Side-chain swaps in a minibinder for a Shewanella LysR regulatory protein

Target, a LysR regulatory protein from Shewanella: MLNESLKKLSELDIFCLIVFKTLYENGHANTTASELQVSAPKVSRCLTQLRITFNDELFYRRLQGLKPTPLAEALYEPICGFYRVVNYIEQVAFDEDKITQIPSLNIAVTQSIMSSLAVAISEYAEQEAMGKVRLHCWDSHTAERIHNGELDFGIGFDTSMTSELECELLGSVDNVHIAARVQHPIWQYMPNITLEQIAQQPFLYLESKGFNDKVDPLEMYCRNARVELKSVDKVASREAWFCHLMTMGSIAFLPAVEAGVCNSIPSLRTESLPKEQVSLLHGDMLSPQYFIVEQEAKNRRYTIGQREILIQIVADLLHTY

Starting binder, 63 residues: MRDIYRNIYNYFREFLREIREDPGATEDDLEAYLRRMGVNDPKLYRLFRSFFRYYLPPFRRRR

This is the structural model for those sequences.
């Protein structure tokens, strides 16, 4: 038996609640319309219906866009929970393998280990127990997409949403490699290469949210040691990273776990950075720390078995190197 | 409080240094440490516990 409040709620379209969530997150009706691929009048009608249902304005116009009311702020997490359930219903109803008990997963991965993780997943013996896995690059929106149920979990460095998401350390990779083109003059300094010698060359880093998105470890080292870092490029994709190594005469670092992928490109060479230089590079910092970032257990659509398999694959990958 | 979520490495390194200076300290001391740092968030406690268990020997874990 529905009470009067639930009866009123039951008359809302699911789409109106998706409009609420999208408006909350971006603050602009036109952006919301574009993201949901509907007209601006459709968004306006949904907001009107939401206002009637909740007897509240929900959003106020300000100079910088729409701002939520206290009620809208309070409704956001419950509505995110509803959206996660809608996604689960869609997965059950429209999965090509409707009778399977093992959901297909959308997993975000930091680009620093993504290729090696993909290889490890492909080689796992119990494919049916693990299920299908779609890997996504970790970007600046990934933690929010995990929170909203658009991604199931992620492996990366970004702990910024620890108040909302579960984060657990899976491991670190202490060994660092240098990458550059095979004919790079830097190779004359092996095996005793130094960070100061690297700093005199074009330096390249792959931007990784939660690790070096403010400052790269080499930039920090050079600042603290008062060493001039002559040239720095940062890129947002591994593909651009490879291109810069080959065309710009760049030097970059990568975790040892990824050295094999880089070495498979004929024009590139990798070598281990000497241990004492790795210690200087990290300074008082720990080695790069890899976390699983996920919803609370009650909000996960993946099974305990799938989770244990994938965590073990990651842990073994990080431990080997 | 918000800074601890963005600077987790710094706070863990301070904690690890303190624990290494006290050979009698175990995982049971973690709550007291976090209270001294003003941390009351259960998710942050579990994150620090995962650091502790990864970097410290098993004999210093909770009994």
């Amino acid at each position: 038996m529905l009470n009067e409040s639930l009866k009123k709620l039951s008359e809302l379209d699911i789409f109106c609640l998706i409009v609420f969530k999208t408006l909350y997150e971006n603050g602009h009706a036109n952006t919301t319309a574009s993201e949901l691929q509907v007209s601006a009048p459709k968004v306006s009608r949904c907001l009107t219906q939401l206002r009637i249902t909740f007897n509240d304005e929900l959003f106020y116009r300000r100079l910088q866009g729409l701002k939520p009311t206290p009620l809208a702020e309070a409704l956001y997490e419950p509505i995110c929970g509803f959206y996660r359930v809608v996604n689960y219903i869609e997965q059950v109803a429209f999965d090509e393998d409707k009778i399977t008990q093992i959901p297909s997963l959308n997993i975000a991965v930091t680009q620093s280990i993504m290729s090696s993780l993909a290889v490890a997943i492909s080689e796992y013996a119990e494919q049916e127990a693990m299920g299908k896995v779609r890997l996504h690059c970790w970007d600046s929106h990934t933690a929010e997409r995990i929170h909203n149920g658009e991604l199931d979990f992620g492996i990366g460095f970004d702990t910024s949403m620890t108040s909302e998401l579960e984060c657990e350390l899976l491991g670190s990779v202490d060994n660092v490699h240098i990458a550059a083109r095979v004919q790079h003059p830097i190779w004359q300094y092996m095996p005793n290469i130094t960070l100061e010698q690297i700093a005199q060359q074009p330096f390249l880093y792959l931007e990784s949210k939660g690790f070096n998105d403010k400052v790269d470890p080499l930039e920090m080292y050079c600042r603290n040691a008062r060493v001039e870092l002559k040239s720095v490029d940062k890129v947002a994709s591994r593909e651009a990273w490879f291109c810069h190594l080959m065309t710009m005469g760049s030097i970059a670092f990568l975790p040892a776990v990824e050295a094999g992928v880089c070495n498979s490109i004929p024009s590139l060479r990798t070598e281990s950075l000497p241990k004492e230089q790795v210690s200087l590079l990290h300074g008082d910092m720990l080695s790069p720390q890899y976390f699983i970032v996920e919803q609370e257990a009650k909000n996960r659509r993946y099974t305990i078995g799938q989770r244990e398999i994938l965590i073990q694959i990651v842990a073994d990958l990080l431990h080997t190197y | 409080m918000r800074d601890i979520y963005r600077n987790i490495y710094n706070y863990f390194r301070e904690f690890l240094r303190e624990i290494r200076e006290d050979p009698g300290a175990t995982e049971d001391d973690l709550e007291a440490y976090l209270r001294r740092m003003g941390v009351n968030d259960p998710k942050l406690y579990r994150l620090f516990r995962s650091f502790f268990r990864y970097y410290l020997p098993p004999f210093r874990r909770r009994r």

The binder meets the target with its first and third helices. Helix 3 lies against target strand residues including Glu166, Leu169 and Phe291, while helix 1 reaches Thr162, Ser163 and the loop from Asp284 to Gln289. All structures and outcomes here are computed, and none has been checked by experiment. Each mutant carries swaps in the binder and is compared with the current lead, initially the starting design.

What does p.Leu47Ile + p.Phe51Trp do to binding? In helix 3, Leu47 touches target Cys167 and Phe291, and Phe51 touches Leu169 and Phe291.

Result: It greatly impairs predicted binding. No reliable pose emerges. Branching near the backbone or a larger ring may fit this patch poorly.

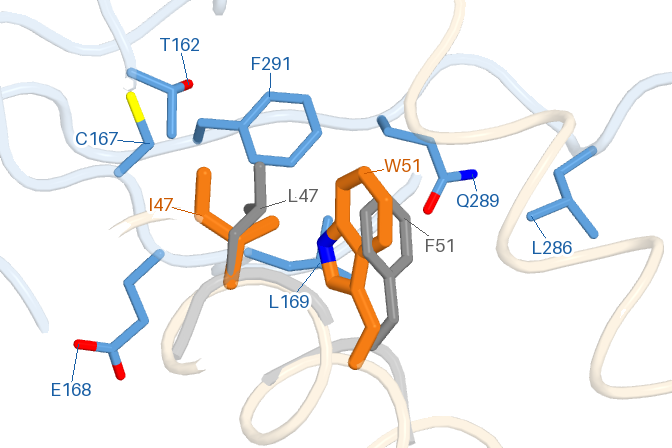
The p.Leu47Ile + p.Phe51Trp mutant is laid onto the earlier pose, with old side chains gray, new ones orange, and target residues, including Cys167, Leu169 and Phe291, blue. Dashes in these pictures mark polar contacts in a single prediction; the discussion ignores those that don't recur across predictions.

How does p.Leu47Val + p.Phe51Val, which shrinks the same two residues beside target Phe291, compare with the current lead?

Result: It probably underperforms the lead. Its placement is uncertain, but valine may be too short at one or both positions.

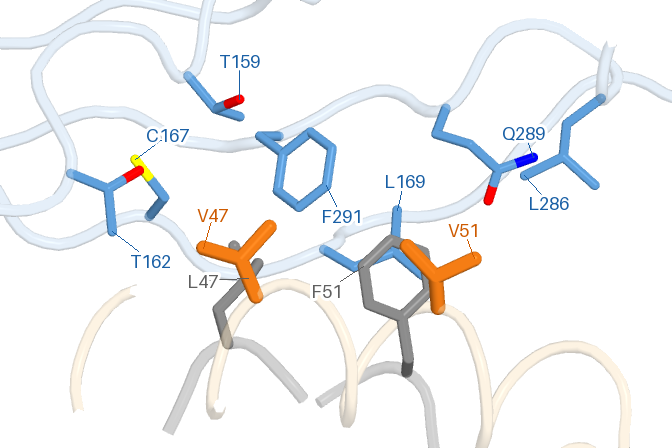
The p.Leu47Val + p.Phe51Val swaps appear with target Cys167, Leu169 and Phe291.

Does p.Tyr5Phe improve binding? It removes the hydroxyl from a helix 1 ring resting against target Thr162 and Ser163.

Result: No, predicted binding is far worse, with no dependable pose. The hydroxyl may suit these polar neighbours, although Tyr5 shows no hydrogen bond to them here.

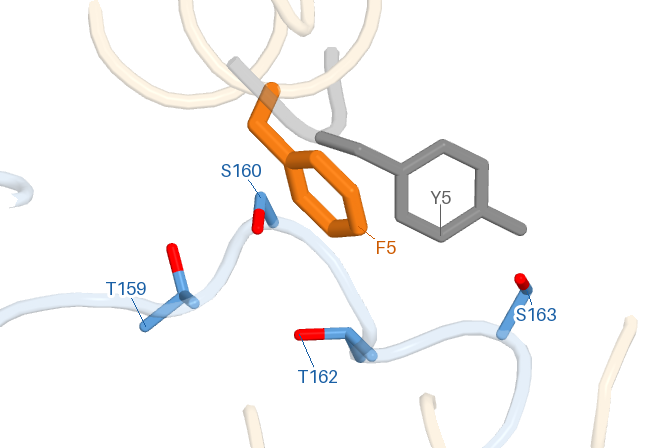
The p.Tyr5Phe mutant is laid onto the earlier pose beside target Thr162 and Ser163.

Is p.Leu47Val alone harmful or helpful? It shortens the side chain touching target Cys167 and Phe291.

Result: Very harmful, the prediction suggests, and the binder cannot be placed reliably. Leucine's reach or its preference for helices probably matters. The loss was smaller with Val51 alongside, hinting that position 51 does not need a ring.

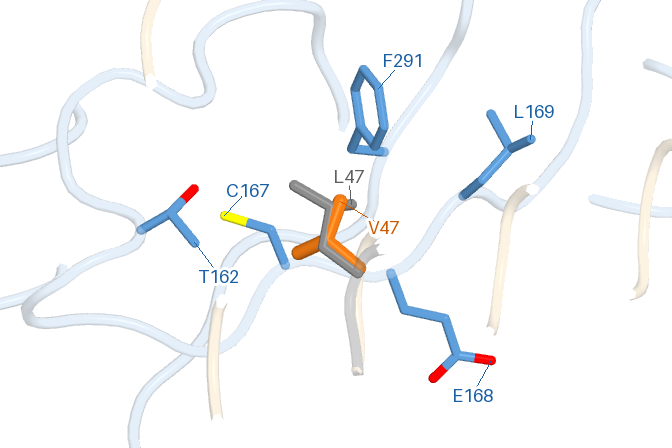
The p.Leu47Val mutant is laid onto the earlier pose near target Cys167 and Phe291.

What does p.Arg6Glu + p.Phe51Met do to binding? Arg6 in helix 1 has no lasting target contact, while Phe51 sits against target Leu169 and Phe291.

Result: It enhances predicted binding, and both swaps enter the current lead. Met51 keeps the same partners, and Glu6 makes no steady contact. Flexible methionine may fit this hydrophobic patch better, but the charge reversal could also contribute.

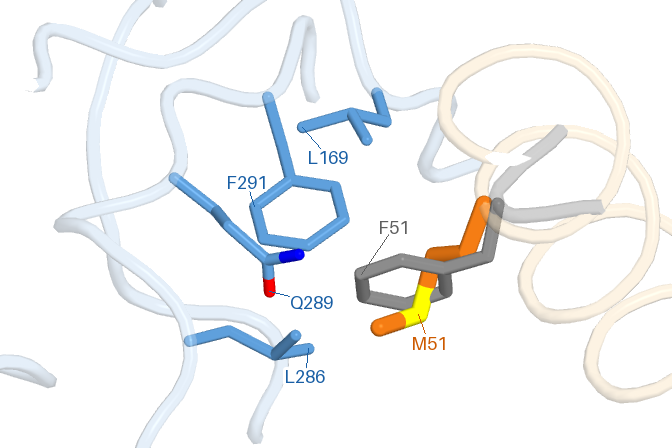
The p.Phe51Met swap appears with target Leu169 and Phe291.

How does p.Arg13Trp + p.Tyr55Trp compare with the current lead? Arg13 in helix 1 lies along target Asp284, Met285 and Leu286, with a salt bridge and a backbone hydrogen bond to Asp284. Tyr55 in helix 3 touches target Leu169 and Leu286 and hydrogen-bonds to Gln289.

Result: It probably matches the lead and is not kept. Trp13 retains the packing but loses both polar links, while Trp55 keeps tyrosine's contacts and adds target Ser172. Gains and losses may cancel.

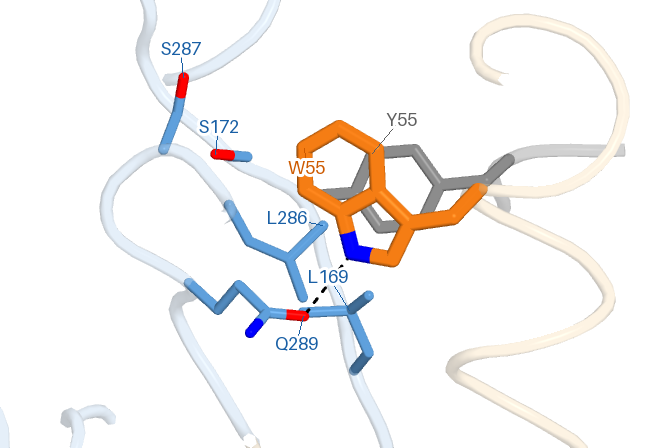
The p.Tyr55Trp swap is shown with target Leu169, Ser172, Leu286 and Gln289.

Does p.Tyr5Phe improve binding now that Glu6 and Met51 are present? Tyr5 still rests on target Thr162 and Ser163.

Result: No, computed binding is again much worse. No trustworthy pose shows why, but the repeat points to a role for the hydroxyl.

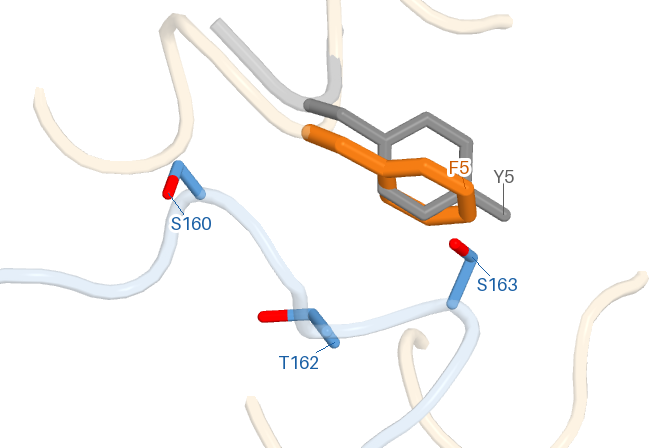
The p.Tyr5Phe swap appears with target Ser160, Thr162 and Ser163.

Is p.Asn7Tyr + p.Arg13Asn harmful or helpful? Asn7 in helix 1 has no regular target partner, whereas Arg13 pairs with target Asp284.

Result: Strongly harmful in the prediction, which leaves the pose unresolved. Losing the salt bridge or adding a bulky ring could be responsible.

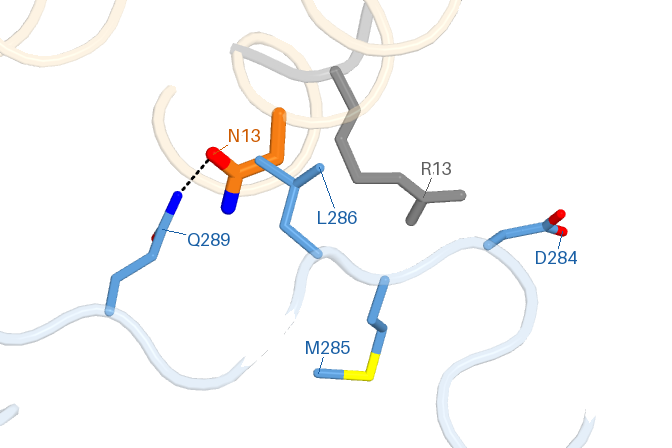
The p.Arg13Asn swap is shown with target Asp284, Met285 and Leu286.

What does p.Arg46Lys + p.Tyr54His do to binding? In helix 3, Arg46 forms a salt bridge with target Glu166, and Tyr54 covers Leu169 and Gly171 while hydrogen-bonding to Ser172.

Result: It severely impairs modelled binding, leaving no convincing pose. Lysine keeps the charge and histidine keeps a ring, but both are shorter and either may miss its partners.

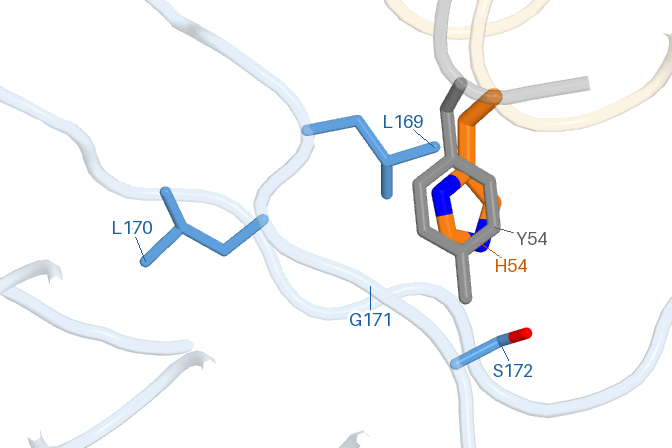
The p.Tyr54His swap appears with target Leu169, Gly171 and Ser172.

How does p.Arg2Trp + p.Arg13Phe compare with the current lead? Arg2, early in helix 1, makes no steady target contact, while Arg13 holds the target loop at Asp284.

Result: It probably underperforms the lead. Neither new ring stays in contact with the target, so losing the hold on that loop is a plausible cause.

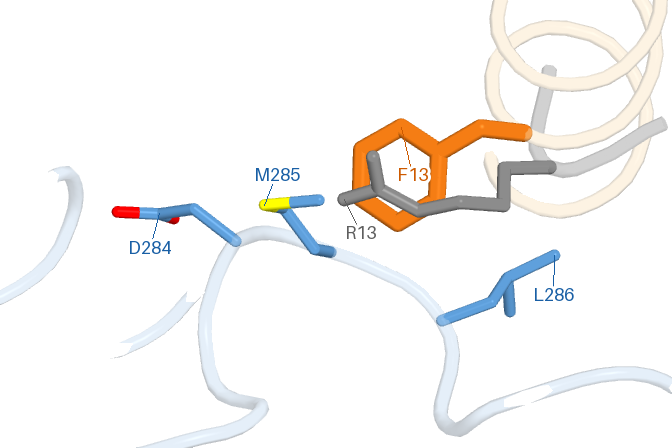
The p.Arg13Phe swap is shown with target Asp284, Met285 and Leu286.

Does p.Tyr55Asn + p.Pro58Lys improve binding? Tyr55 contacts target Leu169, Leu286 and Gln289, while Pro58, late in helix 3, has no consistent partner.

Result: Yes, predicted binding improves, and both swaps join the current lead. Asn55 keeps the Leu286 contact and the hydrogen bond to Gln289. Lys58 adds a hydrogen bond to target Ser172 and a salt bridge with Asp174, while binder Arg13 loses its own salt bridge. The new polar links may explain the gain, though neither swap is tested alone.

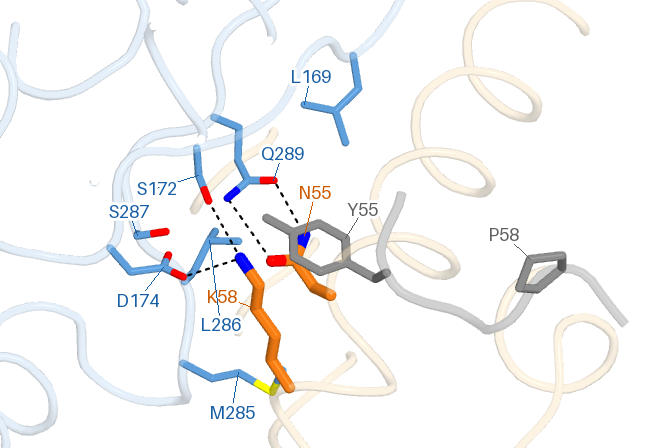
The p.Tyr55Asn + p.Pro58Lys swaps appear with target Ser172, Asp174, Leu286 and Gln289.

Is p.Tyr5Phe harmful or helpful in this lead, where Tyr5 touches target Ser160 as well as Thr162 and Ser163?

Result: Harmful, according to the prediction. Phe5 keeps those contacts and its backbone hydrogen-bonds to target Thr159, but binder Glu6 and Asn7 lose their hydrogen bonds to target Lys214. The hydroxyl may help position helix 1.

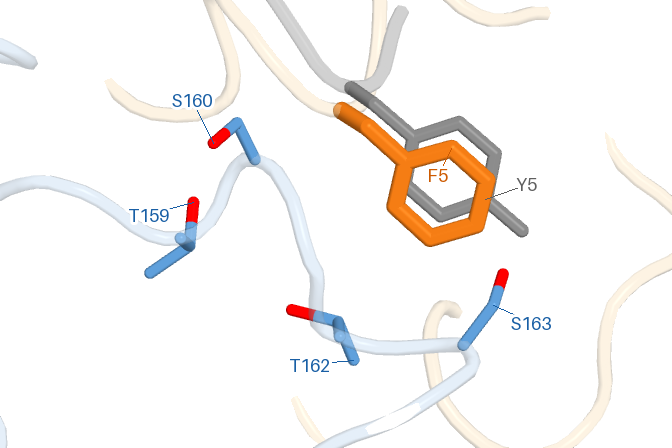
The p.Tyr5Phe swap is shown with target Thr159, Ser160, Thr162 and Ser163.

What does p.Tyr9Leu + p.Arg46Leu do to binding? Tyr9 in helix 1 nestles among target Phe211, Leu286, Pro288 and Gln289, hydrogen-bonding to the Gln289 backbone. Arg46 pairs with target Glu166.

Result: It sharply impairs predicted binding, and the pose becomes uncertain. Leucine's side chain can make neither polar link, so either swap could be costly.

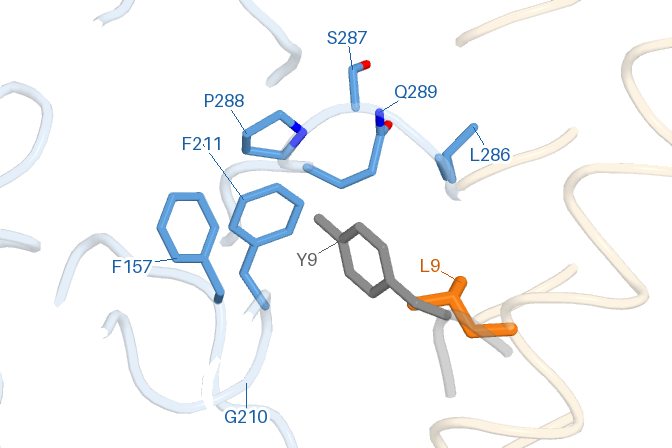
The p.Tyr9Leu swap appears with target Phe211, Leu286, Pro288 and Gln289.

How does p.Asn55Ile + p.Phe59Tyr compare with the current lead? Asn55 touches target Leu286 and hydrogen-bonds to Gln289, and Phe59 in helix 3 leans on target Met285.

Result: It probably underperforms by a wide margin. Ile55 touches both partners without the hydrogen bond, and Tyr59 has no lasting contact. Removing a polar group at one site and adding one beside methionine may both be unfavorable.

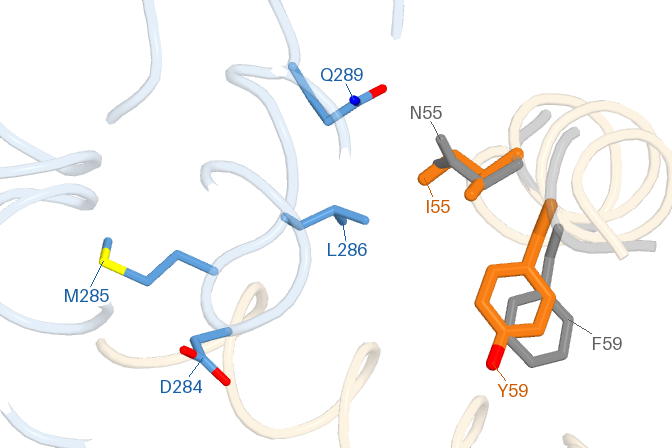
The p.Asn55Ile + p.Phe59Tyr swaps are shown with target Met285, Leu286 and Gln289.

Does p.Phe12Val + p.Asn55Tyr improve binding? Phe12 in helix 1 and Asn55 both touch target Leu286, and Asn55 also bonds to Gln289.

Result: No, it makes predicted binding far worse. Val12 only grazes target Met285. Tyr55 keeps the Gln289 bond and reaches Leu169 and Met285, but neither new residue rests on Leu286. Uncovering that leucine may be the cost.

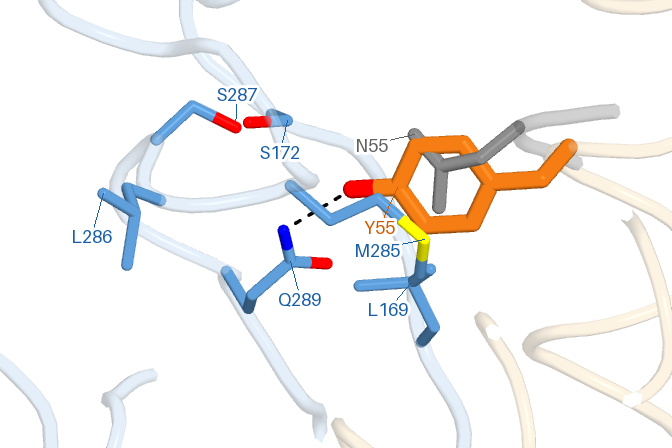
The p.Asn55Tyr swap appears with target Leu169, Met285, Leu286 and Gln289.

Is p.Met51Phe + p.Phe59Tyr harmful or helpful? Met51 touches target Phe291, and Phe59 touches target Met285.

Result: Very harmful, as modelled. Phe51 adds contacts with target Leu286 and Gln289, but binder Phe12 loses Leu286, and Tyr59 merely brushes target Asp284. The restored ring may crowd out Phe12, although Tyr59, present in two large losses, is also suspect.

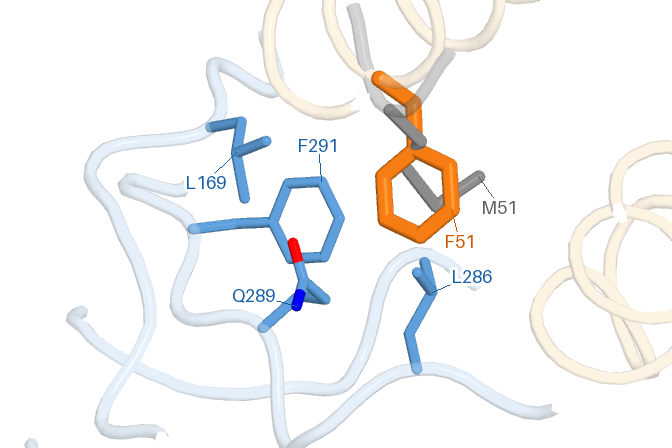
The p.Met51Phe swap is shown with target Leu286, Gln289 and Phe291.

What does p.Arg13Asn alone do to binding? In the current lead, Arg13 only skims target Met220 and the stretch around Asp284.

Result: It enhances predicted binding and is kept. Asn13 rests on target Met285 and hydrogen-bonds to the Leu286 backbone. Binder Tyr5 gains a hydrogen bond to target Ser163 and Glu6 a salt bridge with Lys209, while Tyr9 leaves Gln289. With arginine's salt bridge already gone, a short amide may fit the loop better. The earlier loss with Asn13 involved both Tyr7 and a lead that still had that bridge.

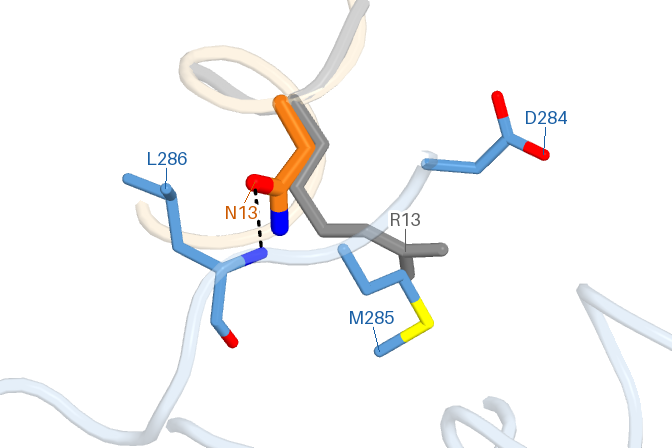
For p.Arg13Asn, the old binder is laid onto the new pose beside target Asp284, Met285 and Leu286.

The best design overall carries p.Arg6Glu + p.Arg13Asn + p.Phe51Met + p.Tyr55Asn + p.Pro58Lys. It is predicted to bind far better than the start, with a confidently modelled interface.

Final binder: MRDIYENIYNYFNEFLREIREDPGATEDDLEAYLRRMGVNDPKLYRLFRSMFRYNLPKFRRRR

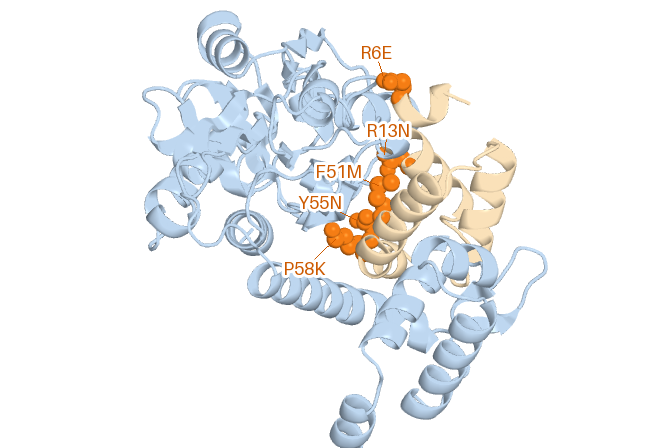
The final complex shows the target in pale blue and the binder in pale orange, with changed side chains as orange spheres.

The predictions favor a hydrophobic centre bordered by polar links. On binder helix 3, that means Leu47 and a flexible Met51 against target Phe291, and Tyr54 across target Leu169 and Gly171. Beside them, they favor a hydrogen-bonding residue at 55 for target Gln289 and a positive charge at 58 for target Asp174. On helix 1, they favor tyrosine at 5 beside target Ser163, aromatic rings at 9 and 12 on target Leu286, an acid at 6 near target Lys209 and, in this final setting, a short amide at 13 for the loop backbone.

The clearest swaps to avoid are phenylalanine at 5 and valine at 47, each predicted to be harmful alone. Paired swaps give weaker grounds for keeping Arg46, preserving the large rings at 9, 12 and 54, and avoiding a bulky ring at 51 or tyrosine at 59.